Mutating a minibinder against a Pseudonocardia RidA family protein

Target, a RidA family protein from Pseudonocardia (possibly a single domain of it): MSRFERTVGQSPILPGTVSANGLVFTSGLIAPAAFAAITSGAVVPASRQIVDTVATLRATLAAAGVGVEDVVKVNAYLSSADLTADWNDAFLGVWPGGGPARTTLVVGFTSPAVHFELEAVAATP

Starting minibinder, 67 residues: SEEERVMRVYFKNFKAYLRIRGIEYDPDRRPELEKNRTYRQALAMLRAIFAILSEDGEERLEELLRR

This is the structural model for those sequences.
């Protein structure tokens, strides 16, 4: 029978990852400063949110024993289409030779503080 | 500062995460806690978050860990 492993996430009720059957699923990830800005109302520039969310993804995968090279699917959520070029640049910075399957959408977030969210699926080696 | 506030939020969440898993954080027990896999994983993630938040994030985390 499969068993699920979980890693720490951005809050006590939000795991970083859940793993089963050779796959690692991340929670939706946002920049740490944007997470805190939900309650404070601080402004975190969208470009910083993209960069810091990617850094959070790397740390989240590492906690599960995998890396960006193991990622097979990425979903990105943008507050505006104007962010598409910035996300594409970040994507190519992580996967310069092409990368995982991808979906990118413009969405409404539950807080106006959030401009970028990322989720990923990795395969264990 | 806002960075300080964010860091306190994540440190509080780190302690809450450990508590849910039956681990009480205590600065005087840090060598013993390092033997626990759940603690090491949670601390490593917290350290990465602090480094994302600030250039001096690891120093700031160590200050919170020591009290």

The site combines a target loop running from V8 to P12 with helical surface around target P32 to S40 and R48 to T60. Binder helix 1 lies against the loop and target P32, F35 and A36. Binder helix 3 also meets target V8 and P32, and extends across target D52, A55, T56, A59 and T60. Every structure here is computed, and each statement about binding is inferred from those models without any measurement.

Each mutant is compared with the parent sequence, meaning the best design so far. Mutations are always in the binder, and target residues are labelled as such.

The first mutant is I20V+I52M. I20 in helix 1 rests on target P12, and I52 in helix 3 sits among target P32, D52, A55 and T56. The pair is predicted to destabilize the complex severely and is dropped. No reliable bound arrangement emerges, so contacts cannot show whether the shorter valine or the more flexible methionine is responsible.

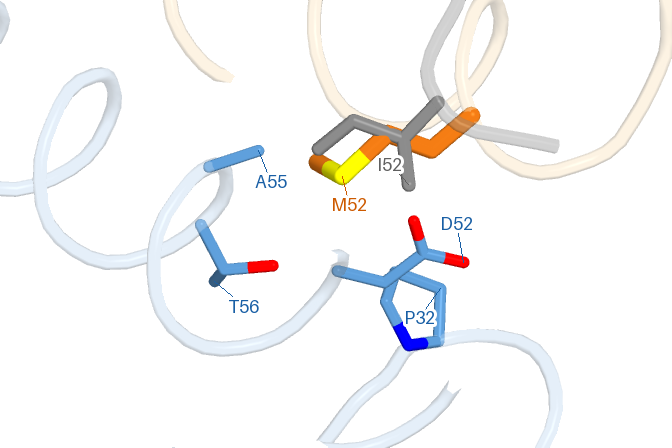
I52M, with the old side chain in gray, the new one in orange, and target P32, D52, A55 and T56 in blue. Here and below, any dashes link polar atoms that lie close in one sampled model; the description keeps to bonds found in a majority of the models.

R5Y+I52K changes I52 together with R5, which hydrogen bonds to the backbone of target A36 and leans on target S40. Predicted binding is far weaker, and the parent sequence stays. The binder's position is uncertain. Lysine might seem a partner for target D52, but partly burying its charge could cost more than a salt bridge returns.

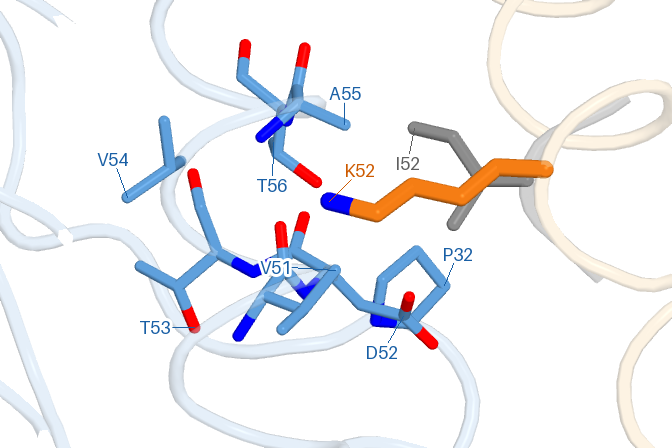
I52K overlaid on the parent's pose, near target P32, D52, A55 and T56.

In V9F+L53T, the original V9 has no consistent target contact, while L53 touches target P32 and A33 and hydrogen bonds through its backbone to target R48. The result is a predicted gain, and this becomes the parent sequence. F9 reaches target F35 and A36, and V6 picks up target A33. T53 keeps only the backbone bond, E2 lets go of target S40 and A42, and R5 loses its hydrogen bond. The new aromatic packing plausibly outweighs these losses, though neither mutation is tested alone.

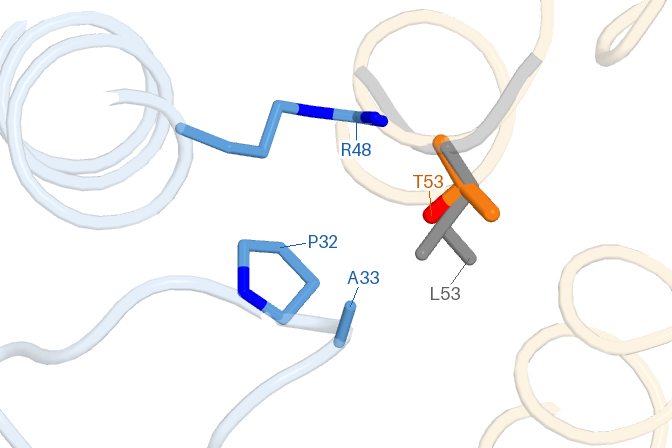
L53T beside target P32, A33 and R48.

Next is Y10M+Q41F. Y10 now lies against target Q10, P32 and F35, whereas Q41 only grazes target V8. The predicted loss is large, and neither mutation is kept. The model cannot place the binder with confidence. Removing a flat ring from the middle of the interface is one possible cause.

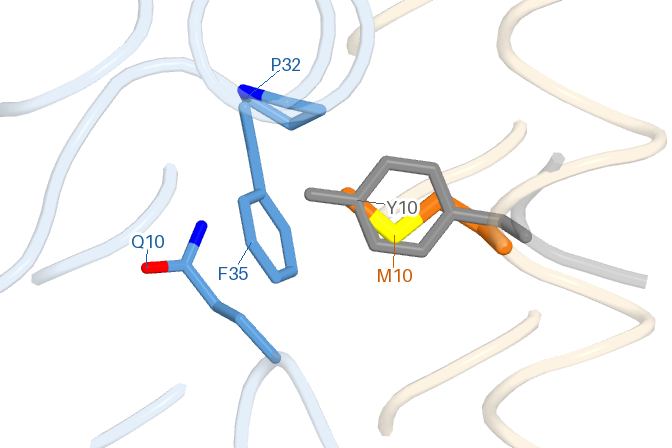
Y10M with target Q10, P32 and F35.

V6I+I52A enlarges V6, which touches target A33 and A36, and trims I52 where it meets target P32, D52, A55 and T56. This is predicted to be highly damaging and is discarded. There is no dependable pose to inspect, but alanine would probably leave the space around position 52 underfilled.

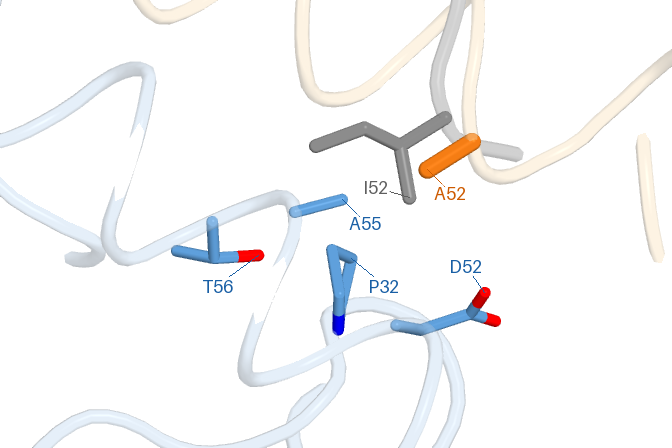
I52A facing target P32, D52, A55 and T56.

R5Y+I52T replaces R5, by now only brushing target S40, and puts threonine into the hollow that I52 occupies. Predicted affinity is much lower, so the parent sequence is unchanged. The complex has no trustworthy geometry. Threonine branches like isoleucine but is smaller and polar, which may suit this spot poorly, and R5Y could contribute too.

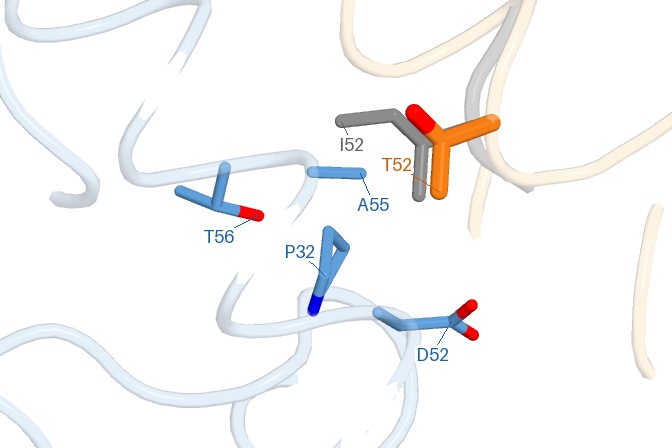
I52T among target P32, D52, A55 and T56.

Y10F+M45Y removes the hydroxyl from Y10, which contacts target Q10, P32 and F35, and puts a ring in place of M45, which contacts target V8, A59 and T60. The combination is predicted to stabilize the complex and is carried forward. Both positions retain their partners, and Y45 adds packing on target G9 and a hydrogen bond to target T60. Elsewhere, V6 reaches target P32, and N13 bonds to the backbone of target Q10. Tyrosine seems to suit a patch offering both nonpolar surface and a hydroxyl, although F10 may share the credit.

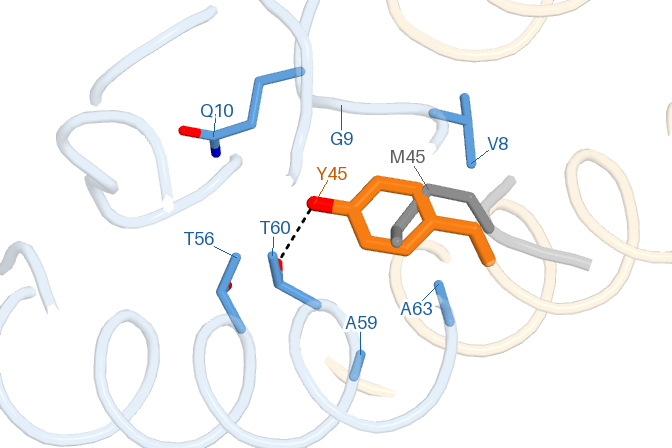
M45Y near target V8, G9, A59 and T60.

F10L+A16L puts leucine at F10, which lies on target Q10, P32 and F35, and at A16, which touches target P12. Predicted binding is weaker, and the mutant is set aside. L16 still meets target P12, but L10 holds only target P32. V6 also loses target P32, and N13 loses target P12. Leucine probably cannot span the surface that the ring covers.

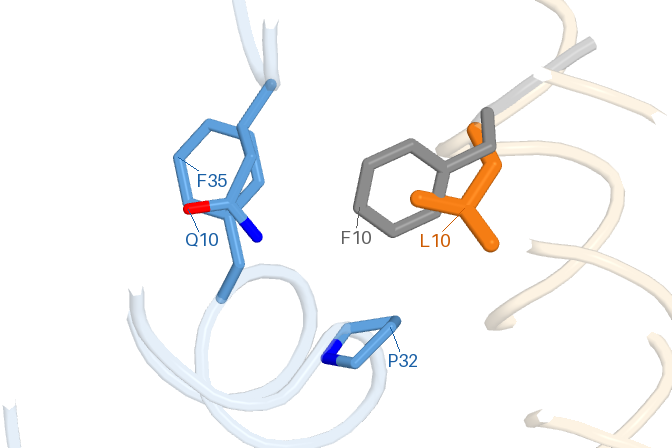
F10L against target Q10, P32 and F35.

N13D+I52K introduces opposite charges. N13 bonds to the backbone of target Q10 and touches target P12, while I52 sits between target P32 and the helix bearing target A55. A large predicted loss follows, and the parent sequence stands. No bound pose is credible. Aspartate lacks the amide's hydrogen bond donor, and lysine again brings charge to a packed position, so either could be at fault.

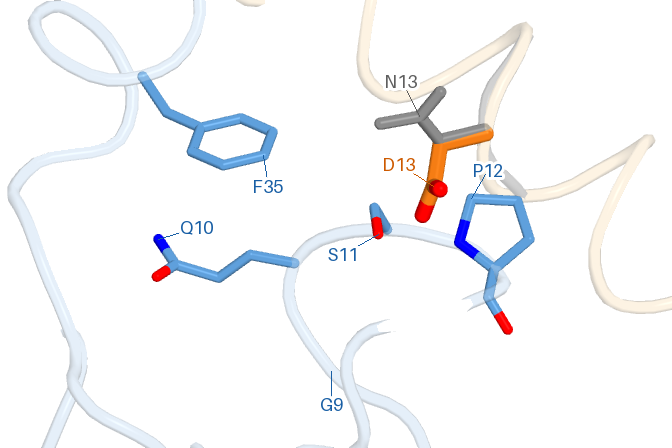
N13D superimposed on the parent's pose, with target G9, Q10, S11, P12 and F35.

F10Y+N13A restores the hydroxyl to the ring beside target Q10, P32 and F35, and removes the amide that bonds to the target loop. The mutations are predicted to destabilize the complex strongly and are not retained. Y10 loses target F35, and A13 only skims the loop. Y17 gains contacts with target R6 and T7, but F9 loses target A36 and Y45 its bond to target T60. Earlier parent sequences accommodate Y10, which casts suspicion on N13A without proving the case.

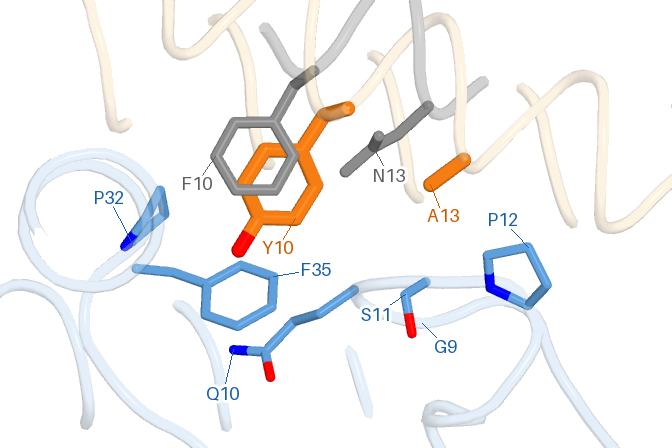
F10Y+N13A with target G9 to P12, P32 and F35.

E2K+I20T alters opposite ends of helix 1, where E2 touches target A42 in the current parent sequence and I20 rests on target P12. Predicted affinity is lower, and both are dropped. Neither new residue keeps a lasting contact. N13 and A16 also come off target P12, and Y45 loses its hydrogen bond. A smaller, polar residue at position 20 may loosen the hold on the loop, though the charge reversal cannot be excluded.

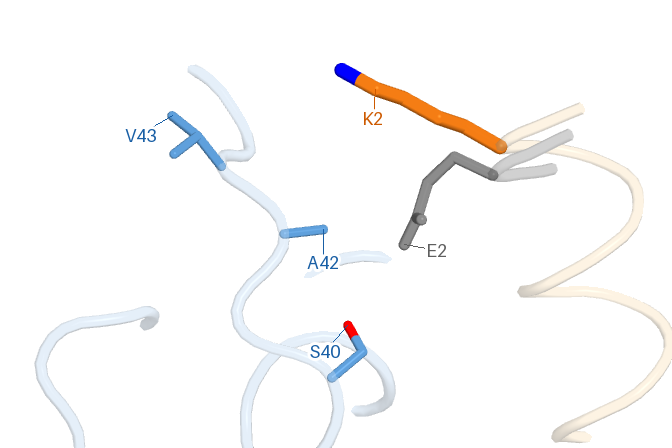
E2K near target S40, A42 and V43.

N13Q+I20L changes residues that both touch target P12, with N13 also bonded to the backbone of target Q10. The pair is predicted to be advantageous and becomes the parent sequence. Q13 and L20 both lie against target P12, and the hydrogen bond disappears. The contacts do not explain the gain, although a better fit around the proline is conceivable.

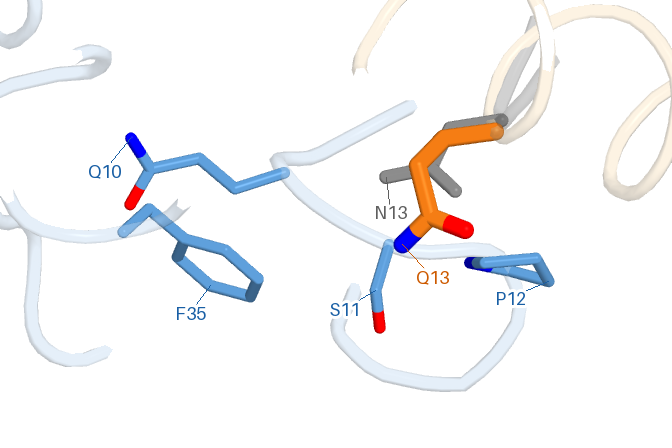
N13Q beside target Q10, S11, P12 and F35.

I52V+T53H shortens I52, still seated among target P32, D52, A55 and T56, and replaces T53, whose backbone bonds to target R48. This gives a predicted loss and is not adopted. H53 adds a further hydrogen bond to target R48, but V52 no longer reaches target T56, and Y45 loses target A59. The extra polar contact apparently fails to repay the thinner packing.

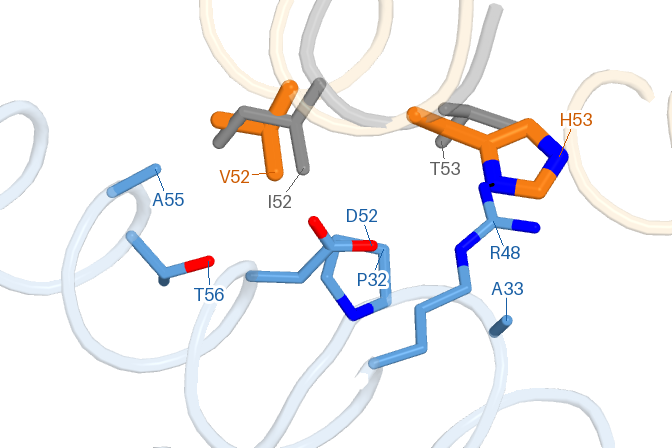
I52V+T53H with target P32, A33, R48, D52, A55 and T56.

In V6I+Q13L, the outgoing V6 touches target P32, A33 and A36, and Q13 touches target P12. Predicted binding is much weaker, leaving the parent sequence in place. I6 loses target P32, L13 trades target P12 for target F35, and F10 loses target Q10. Leucine may be drawn away from the loop toward nonpolar surface, while isoleucine may be too bulky at position 6.

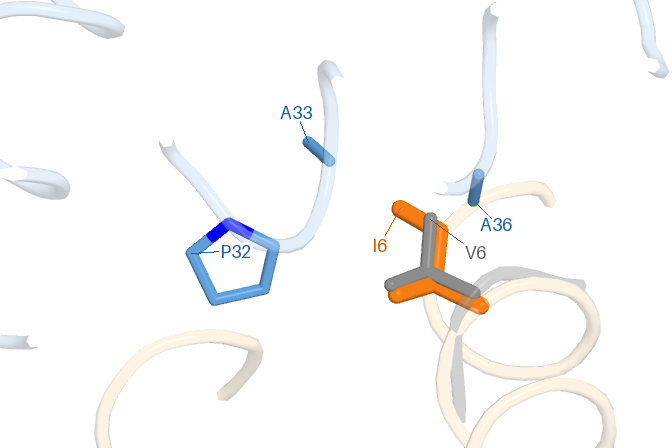
V6I facing target P32, A33 and A36.

F10I+I52Y takes the ring from position 10, on target Q10, P32 and F35, and puts one at position 52, on target P32, D52, A55 and T56. The exchange is predicted to be very damaging and is rejected. I10 keeps only target P32, and Y52 only target A55. Binder A42 and I49 gain target V8 and T56 respectively, but V6 and Y17 shed contacts and Y45 loses its hydrogen bond. This suggests that the helices shift to accommodate poorly matched shapes.

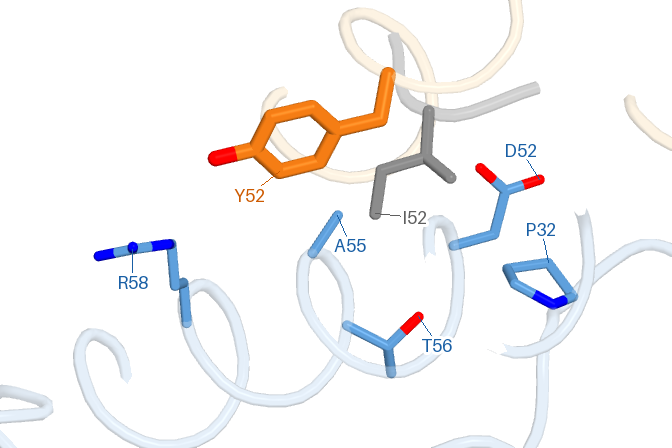
I52Y near target P32, D52, A55, T56 and R58.

Y45A+I52A cuts back Y45, which covers target V8, G9, A59 and T60, along with I52 in its neighbouring hollow. Predicted affinity is far lower, and the parent sequence is kept. The model finds no convincing placement, as might be expected when helix 3 gives up most of its packing surface.

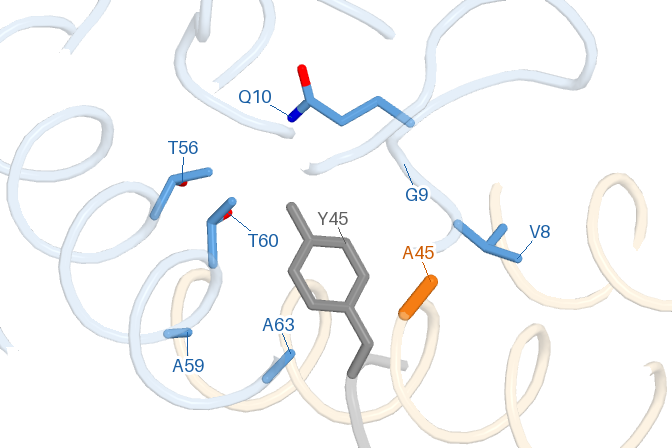
Y45A with target V8, G9, A59 and T60.

F9L+I52R replaces the ring lying on target F35 and A36 and puts arginine where I52 meets target P32, D52, A55 and T56. The predicted loss is large, so the mutant is discarded. Its binding geometry is unresolved. As with lysine, the nearby target aspartate seems insufficient to make a positive charge welcome, and losing the F9 ring may add to the cost.

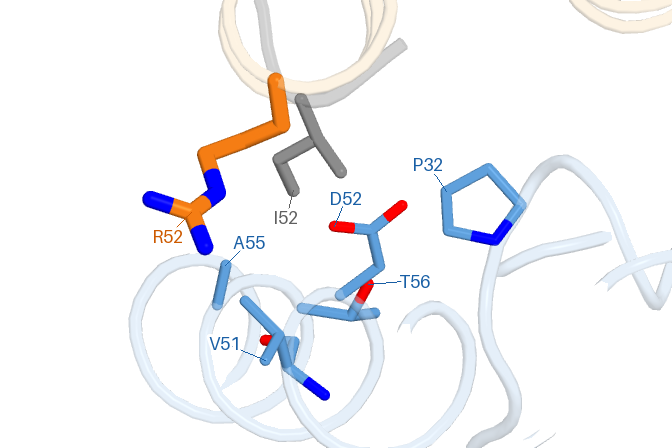
I52R placed on the parent's pose, among target P32, V51, D52, A55 and T56.

Y17L+T53V changes Y17, which lies on target V8 and P12, and T53, bonded through its backbone to target R48. The pair is predicted to be tolerated, with essentially no change, and the parent sequence stays. L17 keeps the same partners, V53 keeps the bond and adds target P32, and binder A42 gains target V8. Both positions appear to allow some latitude, which at 53 makes sense for a bond made by the backbone.

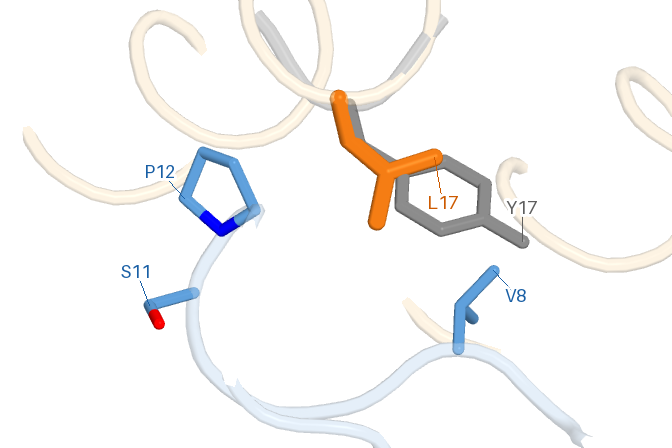
Y17L beside target V8, S11 and P12.

The best design carries V9F+Y10F+N13Q+I20L+M45Y+L53T. Its predicted binding is far stronger than that of the starting design, and its interface is modelled with confidence.

Final sequence: SEEERVMRFFFKQFKAYLRLRGIEYDPDRRPELEKNRTYRQALAYLRAIFAITSEDGEERLEELLRR

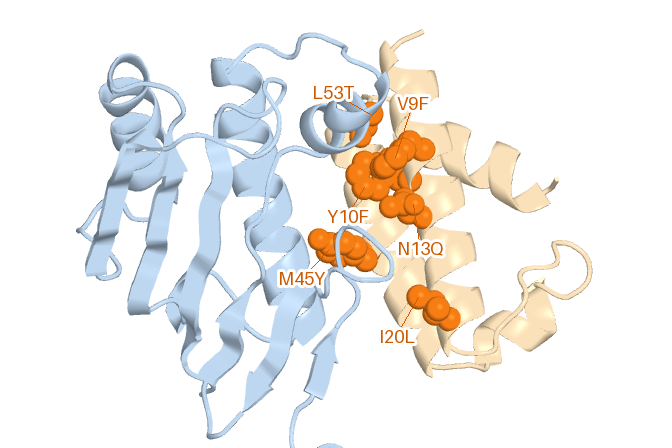
The final complex, with the target in pale blue, the binder in pale orange and the side chains that differ from the start as orange spheres.

Against this target, the predictions favor a closely fitted, mostly nonpolar face built from helices 1 and 3. On helix 1, that means a compact V6 against target P32, A33 and A36, and phenylalanines at 9 and 10 around target F35. Along the target loop at P12, they favor a neutral amide at 13, tyrosine or leucine at 17, and leucine or isoleucine at 20. On helix 3, they favor Y45 reaching from target V8 to a hydrogen bond with target T60, I49 on target P32, and isoleucine at 52, with the backbone of 53 bonded to target R48.

Because the mutations come in pairs, each single-position preference is an inference. The most consistent is I52, since every mutant that replaces it has weaker predicted binding, with the valine mutant losing least. The predictions argue against shrinking, enlarging or charging that residue, removing the rings at 9 and 10, or giving up the amide at 13.